Researcher: How does a small protein grip a surface crowded with acidic side chains, with only scattered nonpolar patches between them? That is the problem posed by this site on the ribosomal protein S18 acetylase RimI-like enzyme from Actinomycetota.

The target sequence is: MAERNTSIESRGDVNRDQAQIVAYDVSHRSSLLDISIRAWAPVFPRLKAGTPEFVYDSFYPDGWEARQRADLAEVLDGEPENVDVAVLDGTPVGWACTRLHPEDFMGEIYVLAVDPAHQRIGIARMLMEHAYARAQAAGARMMMVETGDDPGHEPARGLYESDGFVRWPVARYFKDLRGLPPDS

The starting design, a 70-residue minibinder, is: SFEEVRAAVLAAGWTLVRQREYESKYQRIDRPPDDVHRYRKLVLRRGDIRLVVDWDVQNERVAAYERRIA

Structure prediction before any mutation:
Amino acid sequence: MAERNTSIESRGDVNRDQAQIVAYDVSHRSSLLDISIRAWAPVFPRLKAGTPEFVYDSFYPDGWEARQRADLAEVLDGEPENVDVAVLDGTPVGWACTRLHPEDFMGEIYVLAVDPAHQRIGIARMLMEHAYARAQAAGARMMMVETGDDPGHEPARGLYESDGFVRWPVARYFKDLRGLPPDS
Amino acid sequence: SFEEVRAAVLAAGWTLVRQREYESKYQRIDRPPDDVHRYRKLVLRRGDIRLVVDWDVQNERVAAYERRIA
């Protein structure tokens, strides 16, 4: 049994070594929603700036915070078995939702959120590695993640690419119909 | 059949935690727009062990399962 307090090098590793990935429990729910709002708060202003106004207004008529909280609550309530939580010293600091697509032997990171206060100590990588292990144990041969191409998602793109994801570009187009004649 | 799989895991001493359905959806280049894969999921517990079973509704077989210490 190694002493964790014996050297300077163990200080940086102690925070990461003390973090644990645990299964989601309903007692985590409020904390995970609050973490998620903090994690996406820097994303949405840049997303809005890089998104056509009619698209943004259609998806977020009551603001992004209300929509995001509702969408993530639906994940936590509807598929809790897919959710893992990163805990540091008894406190939730991040979470992930891992989905399966068995027909393609593929896993998916559907949600990944880390409290901004802890983003530099490897929590996101711990959650991702756990998601890979879950998917592999269930028979997956690859992992997929979708993120936006807008400026707000640039850090997410960097994270996934640095961890070996290979980009498969897709495009989604929107057309504003409010200027078209209603009777054709 | 799904009913036979469900009955078998219960008879083996697993406790059903939840059962739900889900659809496998994501943007695909190589599939028709209507190609939707449907699954039934059993989430089960026996002591400290969790078992998740995904049943393929269309092909009528177990498509995936995961067994791990909870």

Modeller: It has to accommodate those charges while covering the patches. The structures and binding effects here all come from computation, not measurement. Each step is compared with the reference, meaning the best design so far.

Researcher: After Asp56Ala in the binder's third strand, does it bind more or less avidly?

Modeller: More avidly, the prediction says. The aspartate has no stable contact, whereas alanine rests against the target's Pro102 and Glu103. Removing a negative charge beside Glu103 probably helps, though the pose also shifts and hydrogen bonds rearrange elsewhere. This becomes the reference.

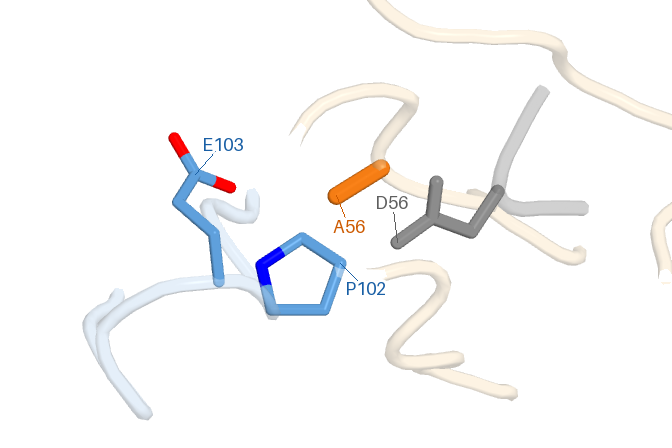
Asp56Ala beside target Pro102 and Glu103, with the old side chain gray, the new one orange and target residues blue. Only one of the repeated predictions is pictured each time, with dashes for its possible hydrogen bonds; only those that persist from model to model count as bonds in the text.

Researcher: Does Tyr39Trp, in the second strand, strengthen binding?

Modeller: No, predicted binding gets much weaker. Tyrosine hydrogen-bonds to the target's His101 and Glu103 and lies against both, as well as Pro102. Tryptophan keeps only the packing against His101. The larger ring apparently cannot reproduce tyrosine's fit and polar contacts.

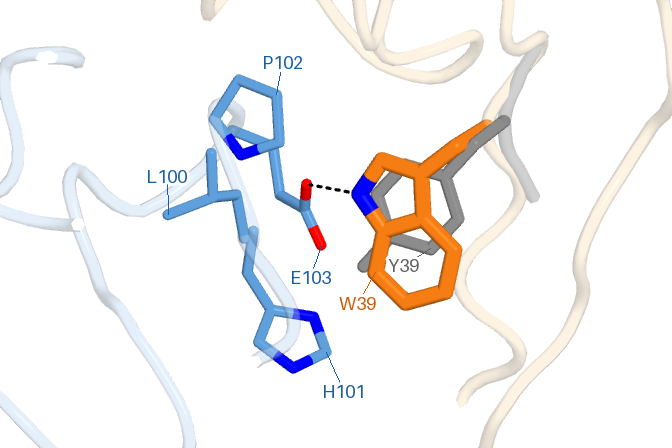
Tyr39Trp with target Leu100, His101, Pro102 and Glu103.

Researcher: Tell me what the loop swap Tyr26Arg does to affinity.

Modeller: It lowers the computed affinity. Arginine still touches the target's His101 and forms salt bridges with Glu103 and Asp104, where tyrosine makes hydrogen bonds. But it gives up the ring's contact with Met106 and Met144. Covering those methionines seems to be worth more than pairing charges.

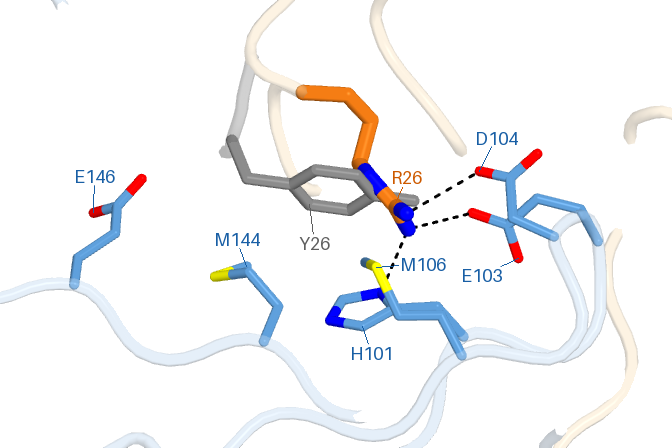
Tyr26Arg among target His101, Glu103, Asp104, Met106 and Met144.

Researcher: Is complex formation favoured or disfavoured by Ile29Pro, in the same loop?

Modeller: Favoured, in the model. Both side chains lie against the target's Trp168, and smaller changes elsewhere include the binder's His37 settling against Glu103. The contacts offer no clear explanation, though proline may stiffen the loop in a useful shape. The reference now carries Asp56Ala+Ile29Pro.

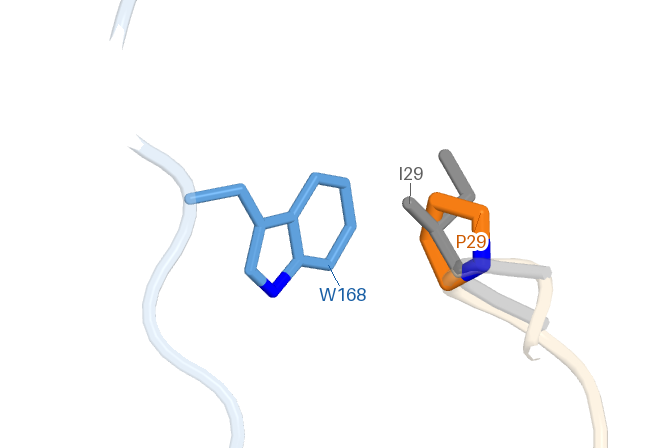
Ile29Pro next to target Trp168.

Researcher: With Tyr39Arg, is the target held more or less avidly?

Modeller: Far less avidly, it is predicted. Arginine keeps a hydrogen bond and packing with the target's His101 and forms a salt bridge with Glu103, but no longer lies against Pro102 or Glu103. A complementary charge seems a poor substitute for tyrosine's close fit.

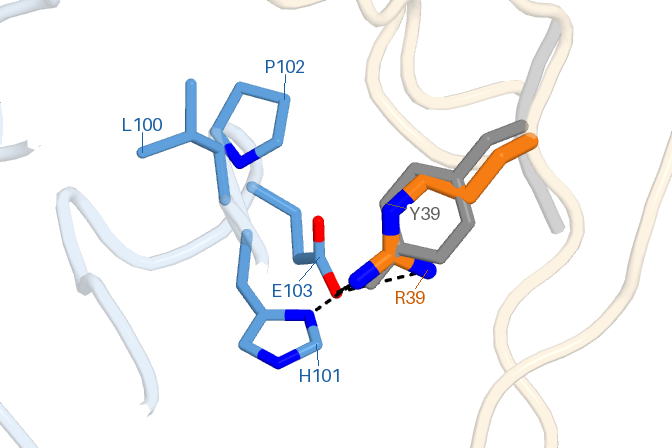
Tyr39Arg facing the target loop around His101, Pro102 and Glu103.

Researcher: Does Tyr39Phe strengthen binding?

Modeller: No, modelled binding weakens sharply. Only the hydroxyl is removed, yet phenylalanine holds no lasting contact with the target. That suggests the hydrogen bonds to His101 and Glu103 are what seat the ring. Tyrosine stays.

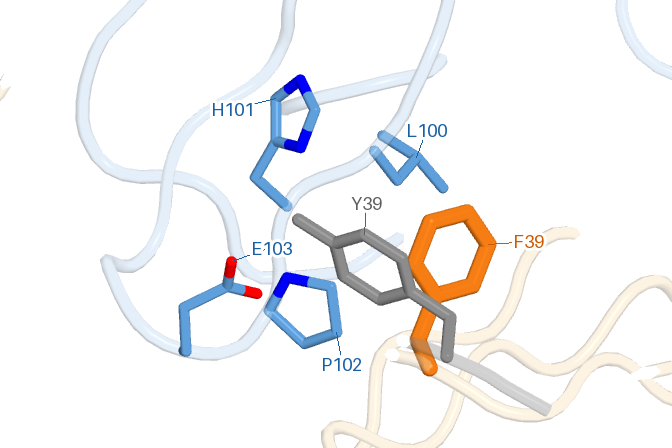
Tyr39Phe with target residues Leu100 through Glu103.

Researcher: Tell me what Arg20Ala, in the first strand, does to affinity.

Modeller: It leaves predicted affinity about the same. Arginine forms a salt bridge with the target's Glu81 and a hydrogen bond to the backbone of Gly78, and alanine makes neither. Perhaps the binder's Lys41, which also pairs with Glu81, makes that bridge dispensable. With no gain, the reference keeps arginine.

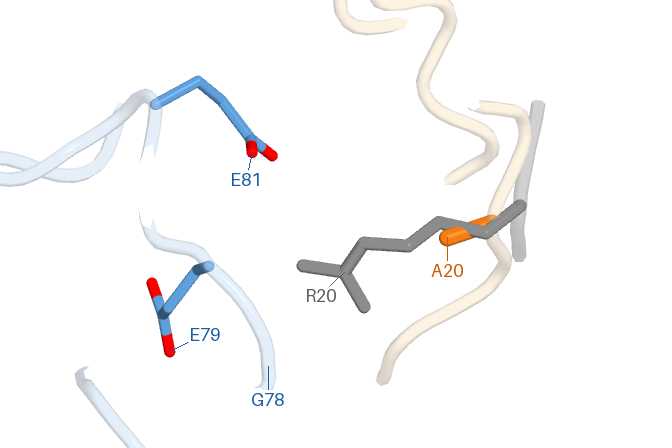
Arg20Ala near target Gly78, Glu79 and Glu81.

Researcher: Is complex formation favoured by Tyr65Trp, in the fourth strand?

Modeller: It looks essentially unaffected in the prediction. Either ring leans on Arg134 in a target helix, so the extra bulk seems to be tolerated without adding anything. The swap is not kept.

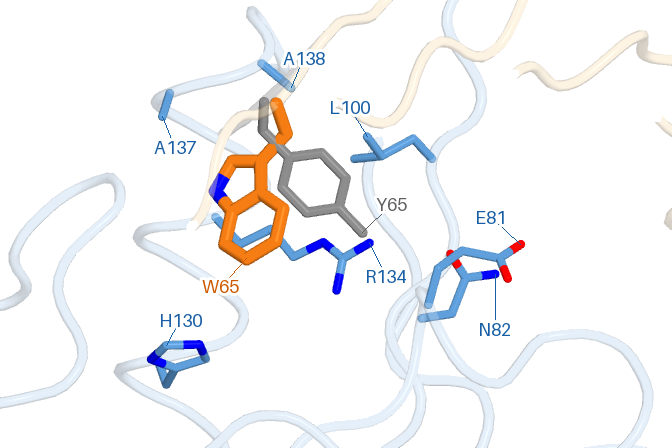
Tyr65Trp near target His130, Arg134, Ala137 and Ala138.

Researcher: After Ala56Tyr, does the binder bind more or less avidly?

Modeller: Much less avidly, by the prediction. Alanine sits against the target's Glu103, while the tyrosine variant cannot be placed with confidence, so its contacts are unknown. A plausible reading is that there is too little room for a ring.

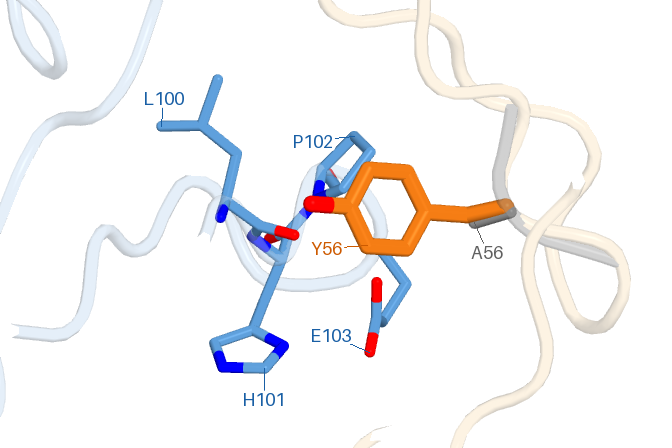
Ala56Tyr, with the variant laid onto the earlier design's pose, beside target residues Leu100 through Glu103.

Researcher: Does Arg67Pro, in the fourth strand, strengthen binding?

Modeller: No, binding is expected to be far weaker. Arginine touches the target's Ala23 and forms a salt bridge with Asp84, despite the like charge of Arg134 nearby. With proline, no reliable pose emerges. It removes the charge and, lacking a backbone NH, may also disturb the strand.

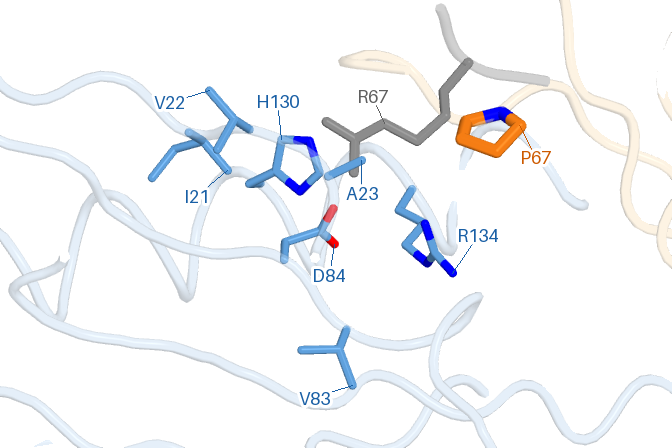
Arg67Pro near target Ala23, Val83, Asp84 and Arg134.

Researcher: And what does Arg67Leu do to affinity?

Modeller: It lowers predicted affinity. Leucine makes no persistent contact in place of those with the target's Ala23 and Asp84. The pose shifts, and the binder's Tyr26, His37 and Tyr39 each give up a hydrogen bond. Leucine suits a strand, so arginine's own interactions appear to matter.

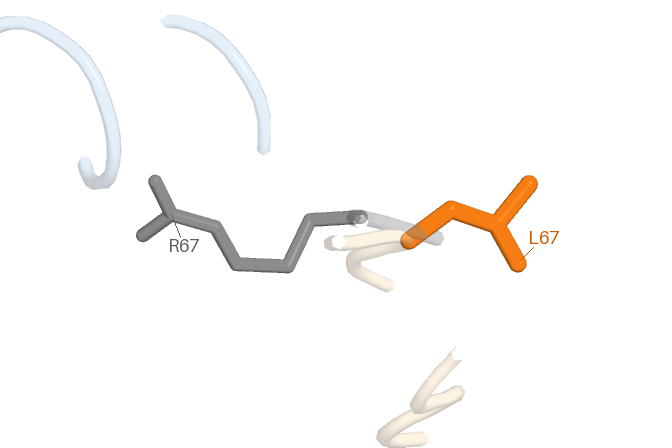
Arg67Leu, with the old binder laid onto the new pose and no target residue close enough to draw.

Researcher: Is complex formation favoured or disfavoured by Arg50Gln, in the third strand?

Modeller: Favoured, as computed. Arginine lies against the target's Glu81, which glutamine only grazes. Meanwhile the binder's Arg67 gains hydrogen bonds to the backbone of Pro80 and Glu81, and its Gln27 meets Trp168. The benefit may be indirect, with a shorter, neutral neighbour letting Arg67 settle in. The reference becomes Asp56Ala+Ile29Pro+Arg50Gln.

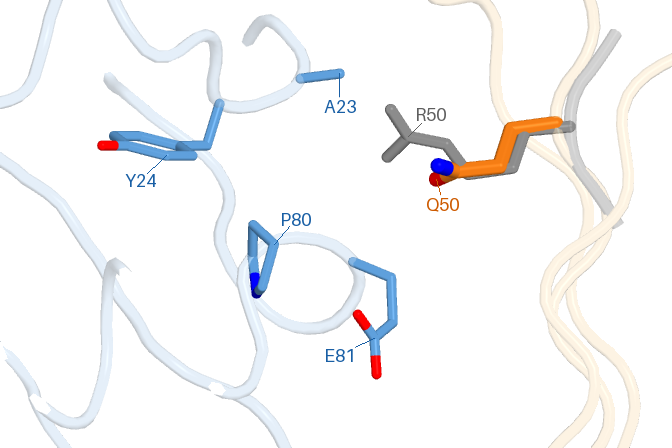
Arg50Gln with target Ala23, Tyr24, Pro80 and Glu81.

Researcher: After Arg67Val on that reference, is binding more or less avid?

Modeller: Less avid, the model indicates. Arginine now hydrogen-bonds to the target backbone at Pro80, Glu81 and Val83, besides pairing with Asp84 and touching Ala23. Valine keeps none of this, presumably because it lacks both the reach and the polar tip.

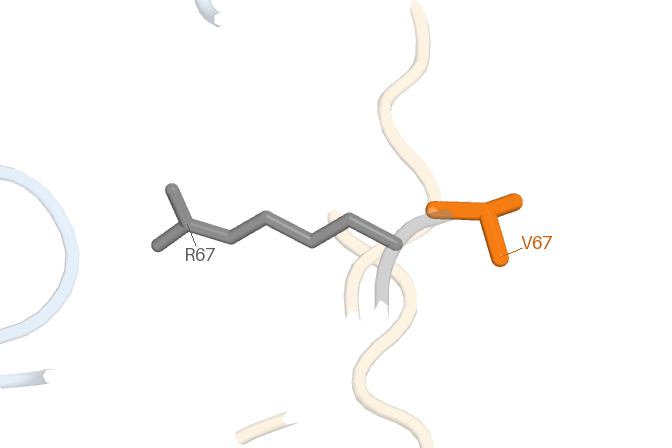
Arg67Val, with the old binder laid onto the new pose and no target residue near enough to show.

Researcher: Does Arg61Phe, in the fourth strand, strengthen binding?

Modeller: No, predicted binding falls steeply. Like arginine, phenylalanine lies against the target's Pro102, Glu103 and Phe105, but it cannot hydrogen-bond to the Glu103 backbone. The binder's Asn59 loses its bond to that backbone too, and Tyr39 its packing against His101. This acidic loop seems to need a donor here, and perhaps the positive charge.

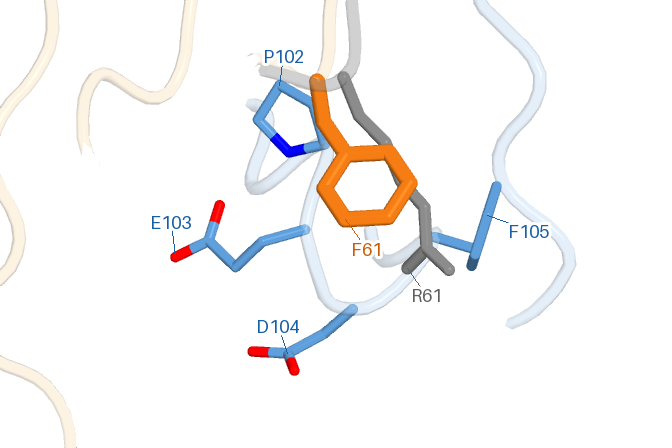
Arg61Phe against target Pro102, Glu103, Asp104 and Phe105.

Researcher: Tell me what Arg67Pro does to affinity now that Gln50 is present.

Modeller: It again lowers modelled affinity greatly. Proline holds no regular contact, so the backbone hydrogen bonds and the bridge to the target's Asp84 disappear. The binder's nearby Ala63 and Tyr65 also change their packing. It costs more than valine, which is consistent with added strain in the strand.

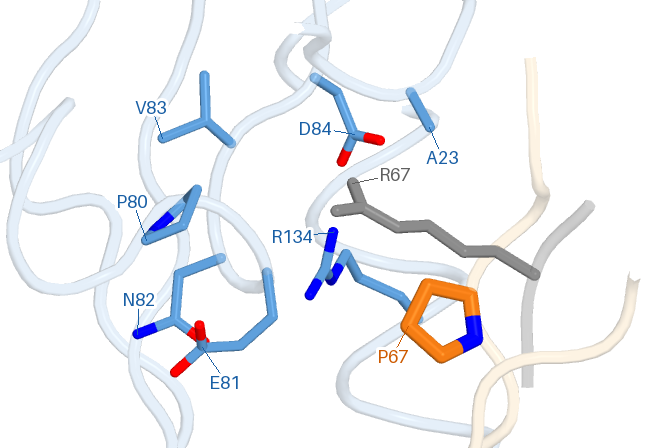
Arg67Pro beside target Ala23, Pro80, Glu81, Val83 and Asp84.

Researcher: Is complex formation favoured or disfavoured by Arg68Tyr, next along that strand?

Modeller: Neither, to judge from the prediction. Both side chains merely brush the target's Ala23, so there is apparently little to gain or lose. The reference stands.

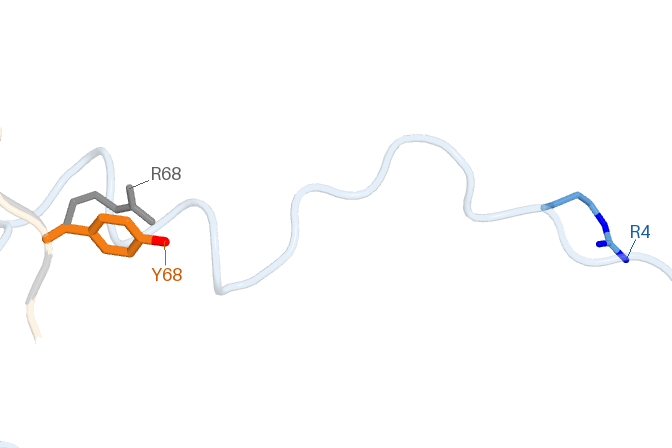
Arg68Tyr with target Arg4.

Researcher: After Gln50Leu, does the binder bind more or less avidly?

Modeller: Less avidly, the computation suggests. Glutamine's faint contact with the target's Glu81 vanishes, and the binder's Arg67 loses its packing against Glu81 and its hydrogen bond to the Pro80 backbone. Removing the charge at position 50 is evidently not enough, and a polar side chain may support Arg67 better.

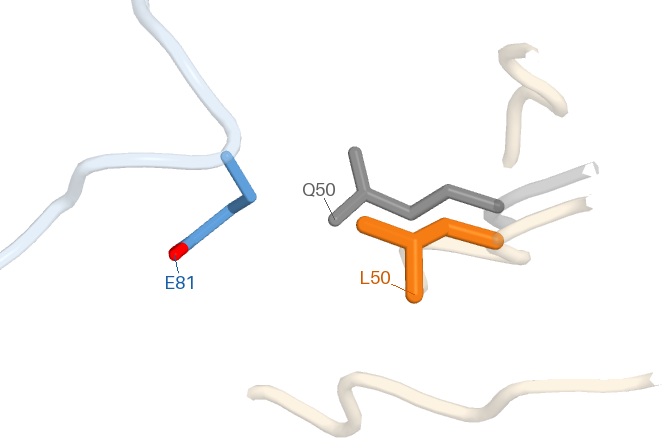
Gln50Leu near target Glu81.

Researcher: Which design comes out best overall?

Modeller: The one carrying Asp56Ala+Ile29Pro+Arg50Gln. It is predicted to bind far better than the starting design, with a confidently modelled interface.

Its sequence is: SFEEVRAAVLAAGWTLVRQREYESKYQRPDRPPDDVHRYRKLVLRRGDIQLVVDWAVQNERVAAYERRIA

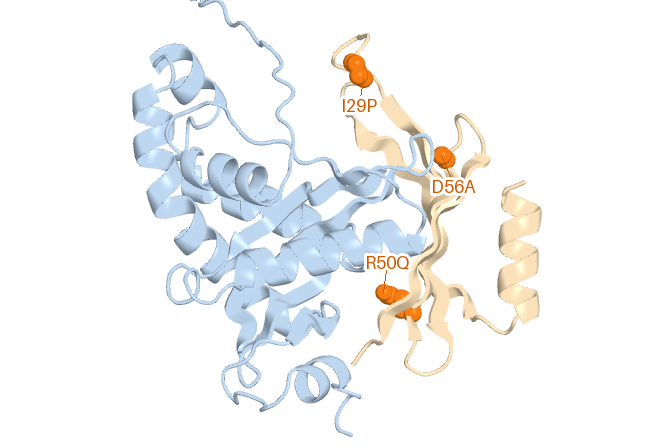
The final complex, with the target pale blue, the binder pale orange and side chains that differ from the start as orange spheres.

Researcher: So what does this target want from a binder?

Modeller: The predictions favour close packing combined with well-placed hydrogen bonds, especially along the target loop from His101 to Phe105. There the binder's position 39 wants tyrosine, with both ring and hydroxyl, and position 61 prefers arginine, which bonds to the backbone. Tyr26 bonds to the loop's acids while covering the target's Met106 and Met144. Position 56 does best small and uncharged, and proline suits position 29, against the target's Trp168.

Along the target's Pro80 to Asp84, the predictions favour arginine at binder position 67, with neutral, polar glutamine at 50. Binder positions 20, 65 and 68 tolerate the swaps tried. They argue against an acid or a bulky ring at 56, proline in the strand at 67, and nonpolar replacements at 50, 61 or 67. Acidic as this surface is, they also disfavour trading a well-seated tyrosine for an arginine and its salt bridges.